# Reading a nanobody interface on CbiX

The target is CbiX, a cobalamin biosynthesis protein from Nitrosomonadales, possibly just one domain of it.

Target sequence: MASAIILFAHGARDPEWARPFHGILARLQQILPDTPVMVAYLECVQPTLADAVTQLAEEGTTSITLIPMFLARGGHLKEDLPKRLDLIRQQHPELNFNISPAIGEVDAILQNLADWVYQEHQRNKKPA

Starting nanobody: EVQLVESGGGLVQAGGSLRLSCVASGIIFRRSALAWYRQPPGNERDWVATILGKKATYADSVKGRFTVSRDNAKNTLYLQMNSLEPEDTATYYCWDNNNGIWGQGTLVTVSS

Here is the predicted structure of the unmutated complex.
Amino acid sequence: MASAIILFAHGARDPEWARPFHGILARLQQILPDTPVMVAYLECVQPTLADAVTQLAEEGTTSITLIPMFLARGGHLKEDLPKRLDLIRQQHPELNFNISPAIGEVDAILQNLADWVYQEHQRNKKPA
Amino acid sequence: EVQLVESGGGLVQAGGSLRLSCVASGIIFRRSALAWYRQPPGNERDWVATILGKKATYADSVKGRFTVSRDNAKNTLYLQMNSLEPEDTATYYCWDNNNGIWGQGTLVTVSS
């Protein structure tokens, strides 16, 4: 069974906006050198989620782990992603999609963010 | 490790054509979404075209005039620019979406 990972992010006109996701991709490739990993976007920037799925399917992928790279739930996650997934499933009925919670809904990630915020605050409290 | 090197820029008269190349090293070229951006003098960098696999997409301002393509055997991305206008004057950059890297750029000057 050939599996792949899609890091699904909002996108922005400036491609430098996506730098953190490239950092995550690089770290994943060190752990999973034989697993395809792609960053795909909701808007503004290519590739779209649909295009990334089509490319992976053409390369023989049968199972995709889709990671929504969003801290907060907004209209995009509540409305846009389900609609896009419905269309994609219709075009690729043989693909198995494993959609994770958005990163902002993952306890371990929230804990790491809180720890970092705490350390940053402590750094600002140190006497001059 | 990962490098993108553009070439093919230069001076060309309006209405002319030019072909840019971007040679990649150290990437899985066929899986990358590769793009061209351009930065006109004194302006921000603008998206021009993206290719993933065989699918190409273009900014409205260049549709019908520019064609992006790739040669996986040579790890090379191309931009064929036809019917050039002075407004196409810019430094052109290639971009690898998977690795988050830019090339150094190649200057295109279109004279009226």

The target site spans helical surfaces around Pro15 to Gln29 and Asp51 to Glu59, a strand bearing Met38 and Tyr41, and loop residues Pro36, Gln46 and Pro47. Numbering is sequential along each chain, not by an antibody scheme. All structures and binding effects here are computed, not measured.

Mutations are always in the nanobody, and the partners they touch belong to the target. Each variant is built on, and compared with, the reference: the best design so far.

## Variant 1

Thr50 to Val and Gly53 to Leu alter CDR2, and Asn98 to Phe alters CDR3. Thr50 rests on target Gln46, Gly53 grazes Gln55, and Asn98 lies against Leu25. Together they probably impair binding severely. No reliable pose emerges, so the cause is uncertain, though leucine may crowd the space glycine leaves.

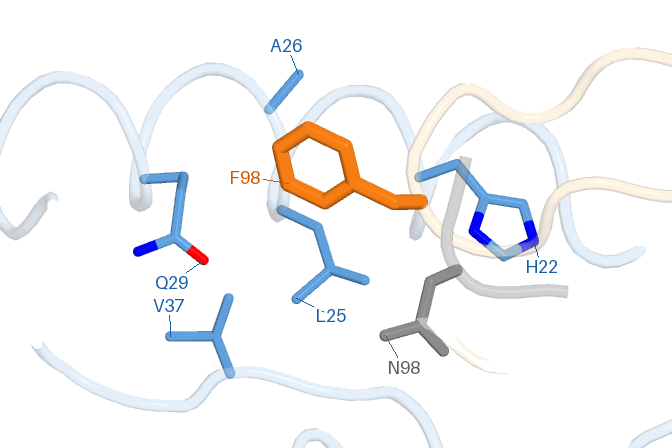
Asn98 to Phe near target His22, Leu25 and Gln29, with the old side chain gray, the new orange and the target blue. Here and below, any dashes link polar atoms that lie close in one sampled model; the text counts only contacts that most of the models share.

## Variant 2

Next come Arg30 to Ser, Trp95 to Tyr and Asn99 to Leu. Trp95, in CDR3, covers target Pro15 and His22, while the other two are peripheral. This nanobody roughly matches the reference in predicted binding and is not kept. Tyr95 holds Pro15 but loses His22, while binder Thr57 settles against Gln46; a smaller ring seems tolerable in this combination.

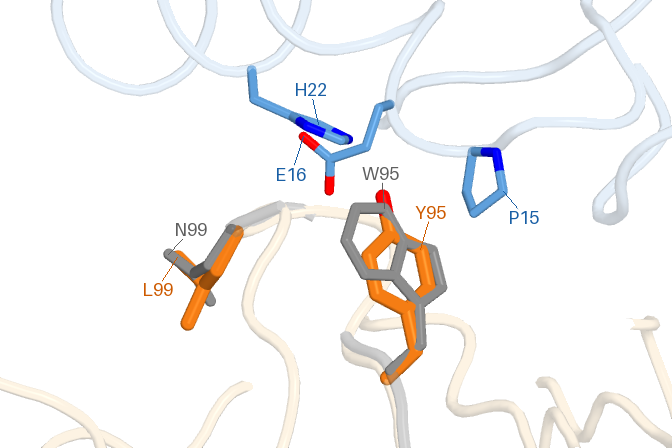
Trp95 to Tyr and Asn99 to Leu, with target Pro15, Glu16 and His22.

## Variant 3

This variant combines Arg31 to His, Thr50 to Tyr and Asn97 to Arg. Arg31, in CDR1, touches target Pro36 and salt-bridges Glu59; Thr50 meets Gln46; Asn97 hydrogen-bonds to His22, Tyr41 and the Val39 backbone. Predicted affinity falls sharply, and the complex cannot be modelled confidently. Arginine may be too long for asparagine's compact network.

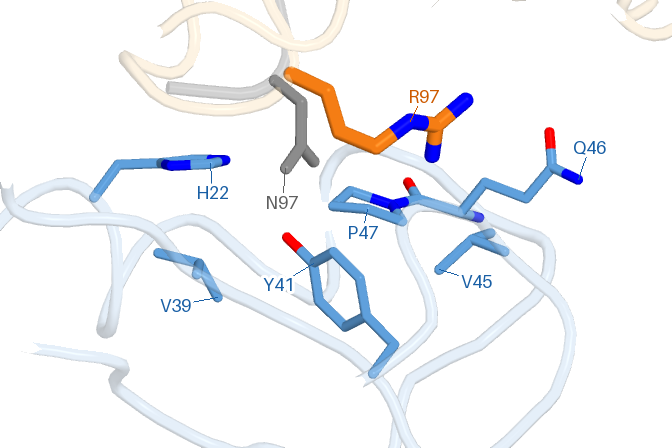
Asn97 to Arg, with target His22, Val39 and Tyr41.

## Variant 4

Arg31 to Asn shortens the partner of target Glu59, and Leu52 to Ile reshapes a CDR2 residue nestled among Met38, Pro47, Asp51 and Gln55. The pair probably weakens binding. Ile52 keeps all those neighbours, whereas Asn31 only brushes the surface, so the lost salt bridge and Pro36 packing are the likelier cause.

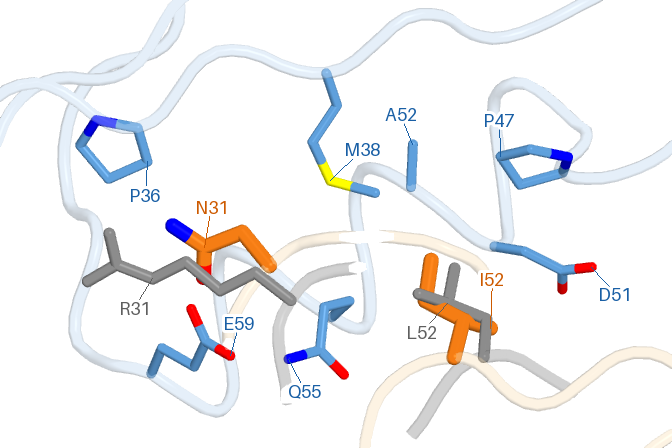
Leu52 to Ile and Arg31 to Asn, with target Pro36, Met38, Pro47 and Glu59.

## Variant 5

Arg31 to Tyr, Ala33 to Gly and Asn97 to Ser change the contacts with target Glu59, Pro47 and Tyr41, respectively. The variant is predicted to bind far less well than the reference and finds no dependable pose. Trimming positions 33 and 97 could leave gaps, but the effects cannot be separated.

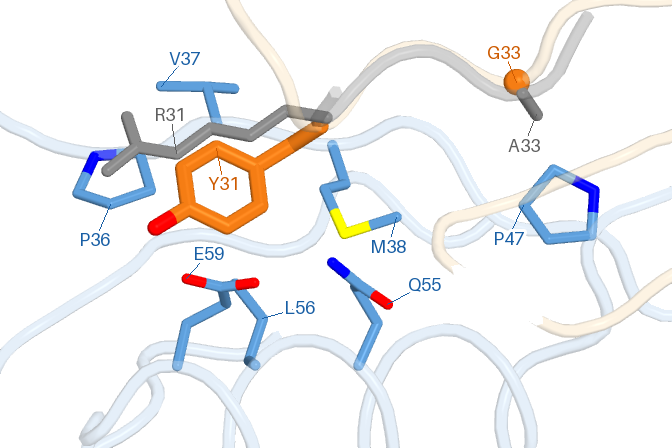
Arg31 to Tyr and Ala33 to Gly, with target Pro36, Pro47 and Glu59.

## Variant 6

Here the mutations are Arg31 to Leu, Ala33 to Tyr and Gly53 to Asn, at residues facing target Glu59, Pro47 and Gln55, respectively. Computed affinity drops steeply, with no clear docking arrangement. Where a methyl group already reaches Pro47, a tyrosine ring may not fit.

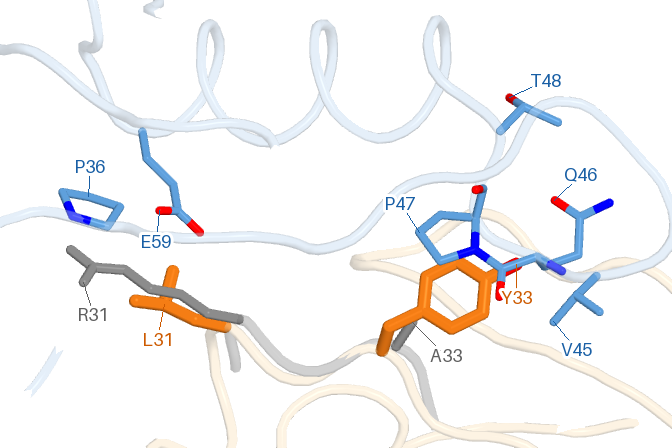
Arg31 to Leu and Ala33 to Tyr, overlaid on the reference pose near target Pro36, Pro47 and Glu59.

## Variant 7

Lys55 to Tyr replaces a CDR2 salt bridge to target Asp51, and Gly100 to Asn adds a side chain to CDR3 where it skims His22. Binding probably suffers badly. Without a trustworthy pose, leaving Asp51 with no positive partner is only a plausible explanation.

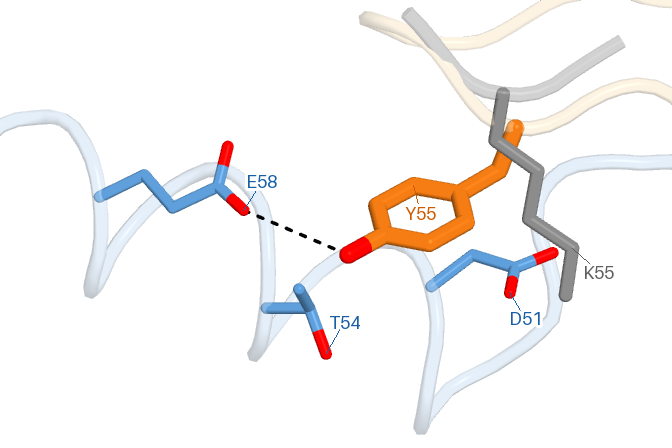
Lys55 to Tyr, with target Asp51, Thr54 and Glu58.

## Variant 8

Arg30 to Leu and Arg31 to Tyr remove neighbouring CDR1 charges. Arg30 grazes target Gln55 and Glu59, while Arg31 touches Pro36 and pairs with Glu59. This nanobody outperforms the reference in predicted binding and replaces it.

Leu30 packs against Glu59, and Tyr31 spreads across Pro36, Met38, Leu56 and Glu59. Covering this largely nonpolar patch may be worth more than an exposed salt bridge, which competes with water. Tyr31 also appears in variant 5, so its companions evidently matter.

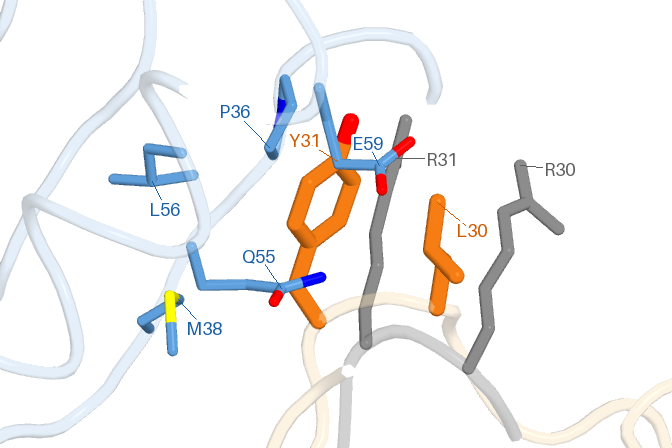
Arg31 to Tyr and Arg30 to Leu, with target Pro36, Met38, Leu56 and Glu59.

## Variant 9

Thr57 to Arg in CDR2 accompanies Asn97 to Asp and Gly100 to Gln in CDR3. Thr57 and Gly100 only brush target Gln46 and His22, while Asn97 bonds to His22, Val39 and Tyr41. Predicted affinity rises, and this becomes the reference.

Arg57 rests on Gln46 and takes over the Asp51 salt bridge from binder Lys55. Asp97 gives up Val39 but adds a hydrogen bond to His22, and Gln100 packs against and hydrogen-bonds to Arg19 and His22. The richer polar network likely helps, though no mutation can be credited alone.

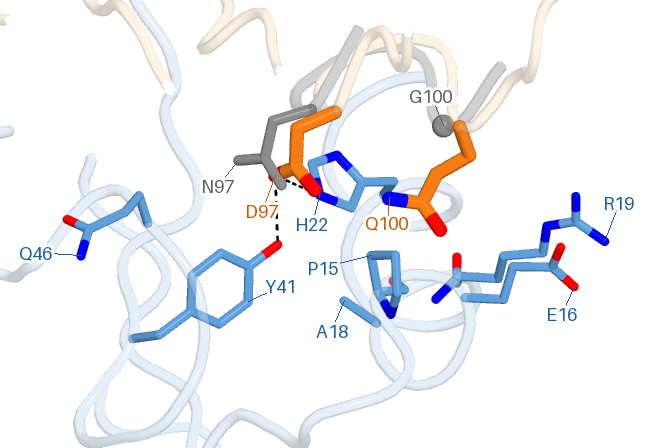
Asn97 to Asp and Gly100 to Gln, with target Arg19, His22 and Tyr41.

## Variant 10

Ala33 to Arg and Gly53 to Tyr enlarge small residues beside target Pro47 and Gln55. They probably damage binding heavily, and no convincing complex forms. As in variant 6, crowding is a reasonable guess.

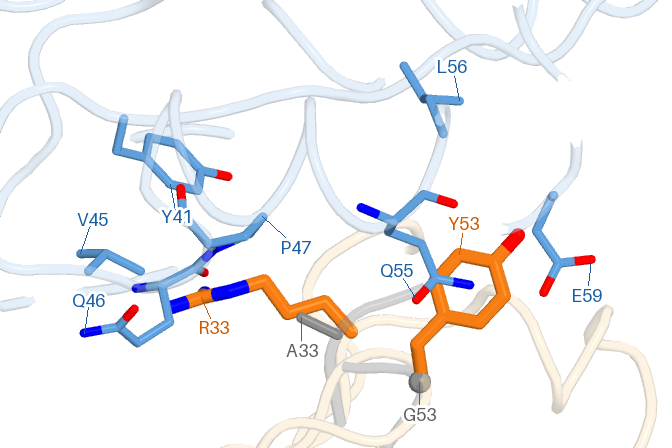
Ala33 to Arg and Gly53 to Tyr, overlaid on the reference pose near target Pro47 and Gln55.

## Variant 11

Leu30 to Ile and Tyr31 to Trp revisit the target patch from Pro36 to Glu59, while Asp97 to Thr alters the link to His22 and Tyr41. Modelled binding falls far short of the reference. Trp31 holds only Pro36 and Met38, Ile30 withdraws from Glu59, and Thr97 keeps just its backbone bond to His22. Both regions appear to loosen.

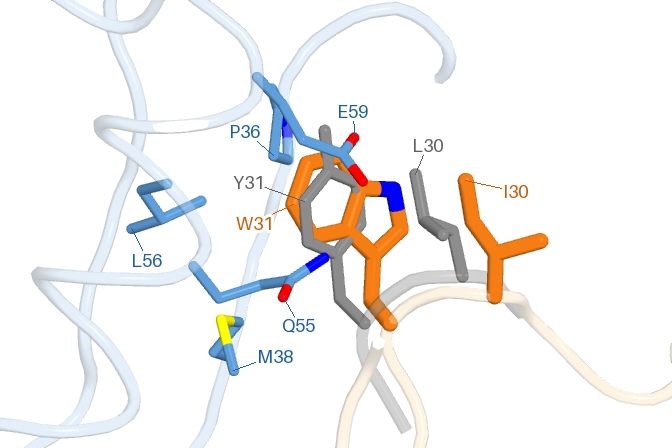
Tyr31 to Trp and Leu30 to Ile, with target Pro36, Met38 and Glu59.

## Variant 12

Phe29 to Tyr changes a CDR1 residue grazing target Gln29, and Thr50 to Glu changes one resting on Gln46. Expected affinity decreases. Tyr29 gains a hydrogen bond to the target's Val37 backbone, but Glu50 brings negative charge close to Asp51, and that repulsion probably dominates.

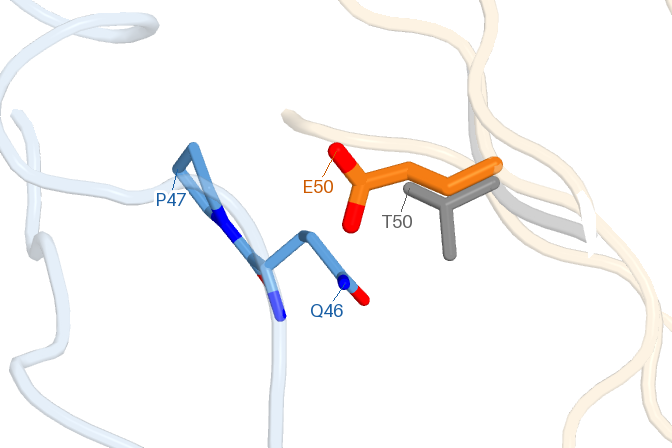
Thr50 to Glu, with target Gln46 and Pro47.

## Variant 13

Tyr31 to Ile, Leu52 to Asp and Arg57 to Leu replace the residues covering target Pro36, lying against Pro47 and pairing with Asp51, respectively. Binding probably deteriorates greatly, and the pose is unresolved. Asp52 would put a carboxylate among nonpolar groups and beside Asp51, just as that residue loses its arginine.

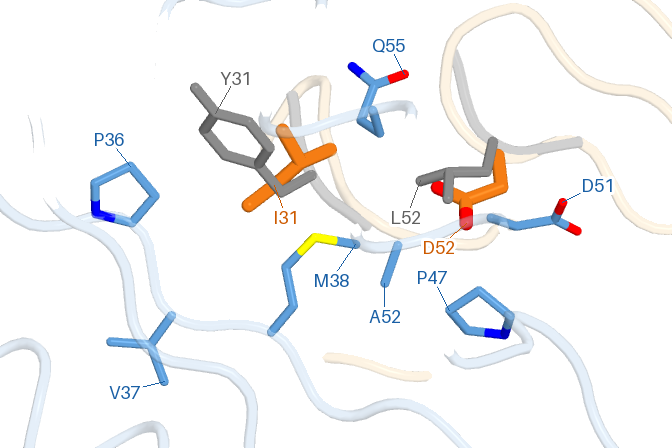
Leu52 to Asp and Tyr31 to Ile, overlaid on the reference pose near target Met38, Pro47 and Asp51.

## Variant 14

Ala33 to Gly and Leu52 to Met both affect packing on target Pro47; Asp97 to Asn restores the original partner of Tyr41. The variant trails the reference badly in predicted binding, without a settled pose. Since earlier designs dock with Asn97, disturbed packing around Pro47 is the stronger suspect.

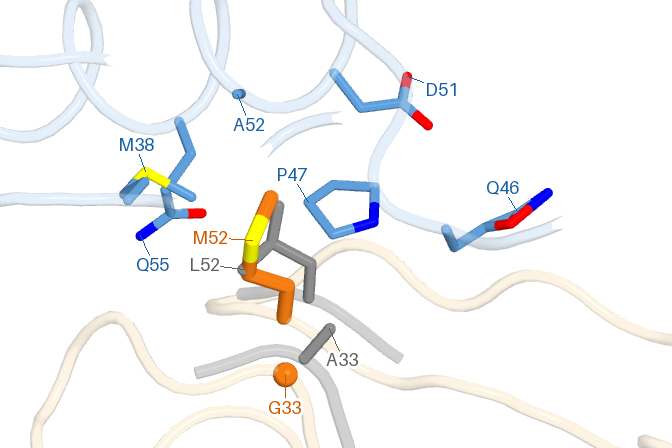
Leu52 to Met and Ala33 to Gly, with target Met38, Pro47 and Asp51.

## Variant 15

Asp97 to Asn, Asn98 to Gly and Gln100 to Ala all change CDR3 residues that hydrogen-bond to target His22. Computed affinity decreases sharply. Asn97 keeps its hydrogen bonds and regains Val39, but no longer packs on Tyr41. Gly98 loses its backbone bond, and Ala100 lacks glutamine's side-chain bonds. The loop probably becomes both less engaged and more flexible.

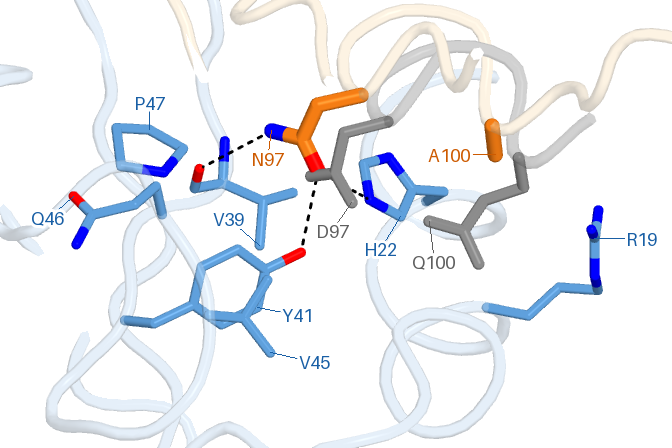
Asp97 to Asn and Gln100 to Ala, with target Arg19, His22 and Tyr41.

## Variant 16

Tyr31 to Ser, Arg57 to Ile and Asn98 to Tyr alter the broad CDR1 contact, the bridge to target Asp51 and a residue backbone-bonded to His22. The combination probably impairs binding greatly. Tyr98 reaches Leu25 and Gln29, and binder Lys55 reclaims Asp51. Ser31, however, retains only Met38, and Leu30 leaves Glu59, so the uncovered patch is the likeliest cost.

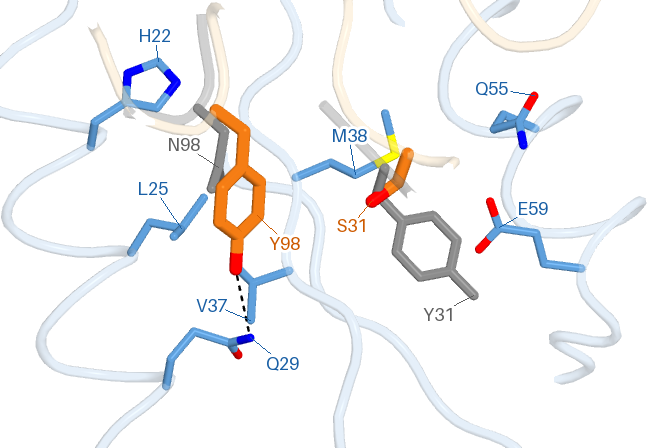
Tyr31 to Ser and Asn98 to Tyr, with target Leu25, Gln29, Met38 and Glu59.

## Variant 17

Tyr31 to Phe removes the hydroxyl from the ring lying across target Pro36 and Met38, and Asn98 to Asp adds charge beside His22. Predicted binding is far poorer than the reference's. Phe31 loses only Met38, while Asp98 loses its backbone bond to His22. A carboxylate near Leu25 may be unwelcome, but these modest changes do not fully explain the drop.

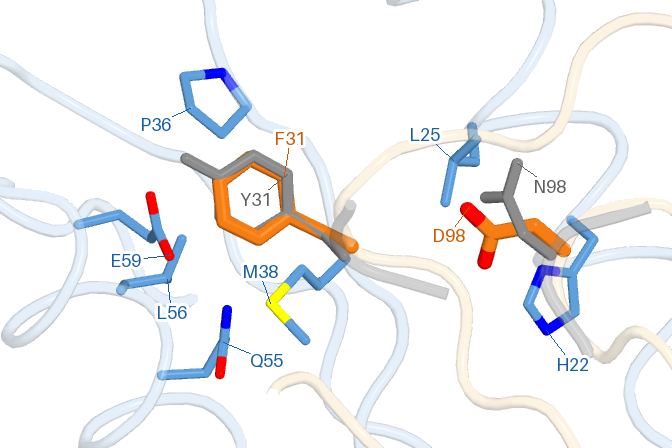
Tyr31 to Phe and Asn98 to Asp, with target His22, Leu25, Pro36 and Met38.

## Variant 18

Phe29 to Ser joins Asn98 to Tyr and Asn99 to Arg. Phe29 skims target Gln29, Asn98 bonds to His22 through its backbone, and Asn99 has no lasting contact. Predicted affinity increases, making this the reference.

Tyr98 keeps the His22 bond, lays its ring on Leu25 and hydrogen-bonds to Gln29. Binder Leu30 trades Glu59 packing for a backbone bond to Gln55. Ser29 and Arg99 make no persistent contacts, so Tyr98, now with Tyr31 intact, is the likeliest contributor, although indirect effects remain possible.

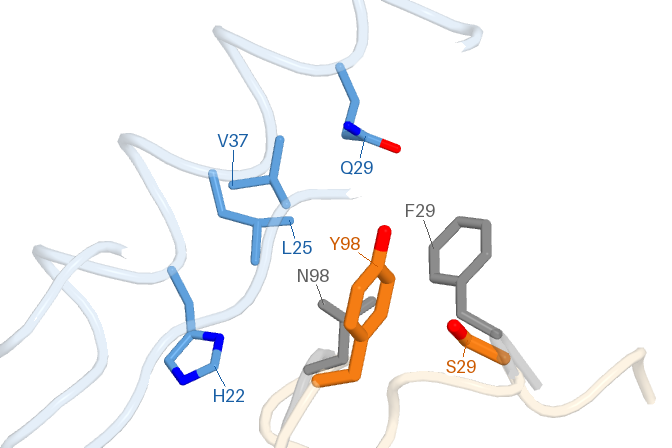
Asn98 to Tyr and Phe29 to Ser, with target His22, Leu25 and Gln29.

## Variant 19

Tyr31 to Asn, Arg57 to Tyr and Tyr98 to Trp replace the partners of target Pro36, Asp51 and Leu25, respectively. They probably weaken binding greatly. Asn31 hydrogen-bonds to Gln55 and Glu59 but abandons Pro36 and Leu56, Tyr57 swaps the salt bridge for a hydrogen bond, and binder Ala33 leaves Pro47. Trp98 stays well engaged, but the new hydrogen bonds apparently cannot repay those losses.

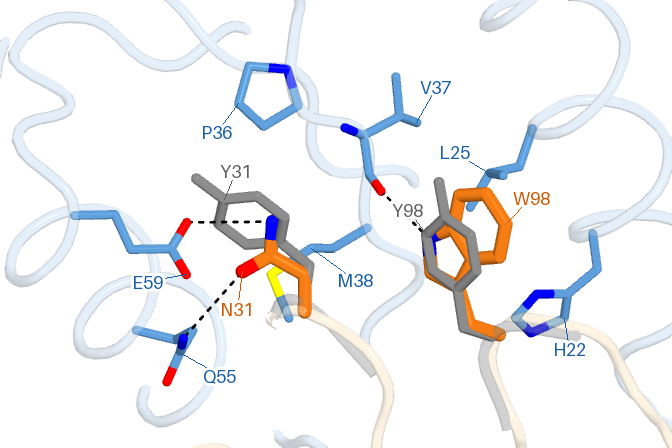
Tyr31 to Asn and Tyr98 to Trp, with target Leu25, Pro36, Met38 and Glu59.

## What this target wants

The best design is variant 18, which also carries the mutations of variants 8 and 9. It has a confidently modelled interface and is predicted to bind far better than the starting nanobody.

Final sequence: EVQLVESGGGLVQAGGSLRLSCVASGIISLYSALAWYRQPPGNERDWVATILGKKARYADSVKGRFTVSRDNAKNTLYLQMNSLEPEDTATYYCWDDYRQIWGQGTLVTVSS

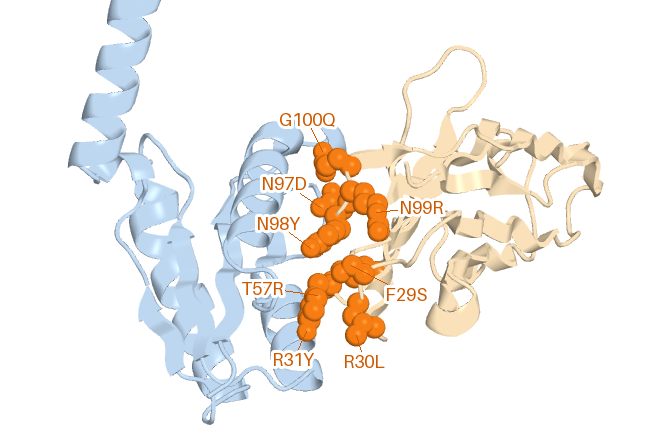
The final complex, with the target pale blue, the nanobody pale orange and the mutated side chains as orange spheres.

The predictions favor tyrosines at binder positions 31 and 98, one covering target Pro36, Met38 and Leu56, the other spanning Leu25 and Gln29. They favor polar side chains around target His22, with Asp97 also holding Tyr41 and Gln100 reaching Arg19, and a positive partner for Asp51, here Arg57. Binder Ala33 and Leu52 fit against target Pro47, Thr50 and framework Trp47 meet Gln46, and Trp95, with framework Tyr37 and Trp102, covers Pro15.

They disfavor bulk at binder positions 33 and 53, acids at 50 and 52 near target Asp51, and trading away Tyr31 or trimming CDR3. Because every variant combines mutations, these preferences are inferences that single substitutions would need to confirm.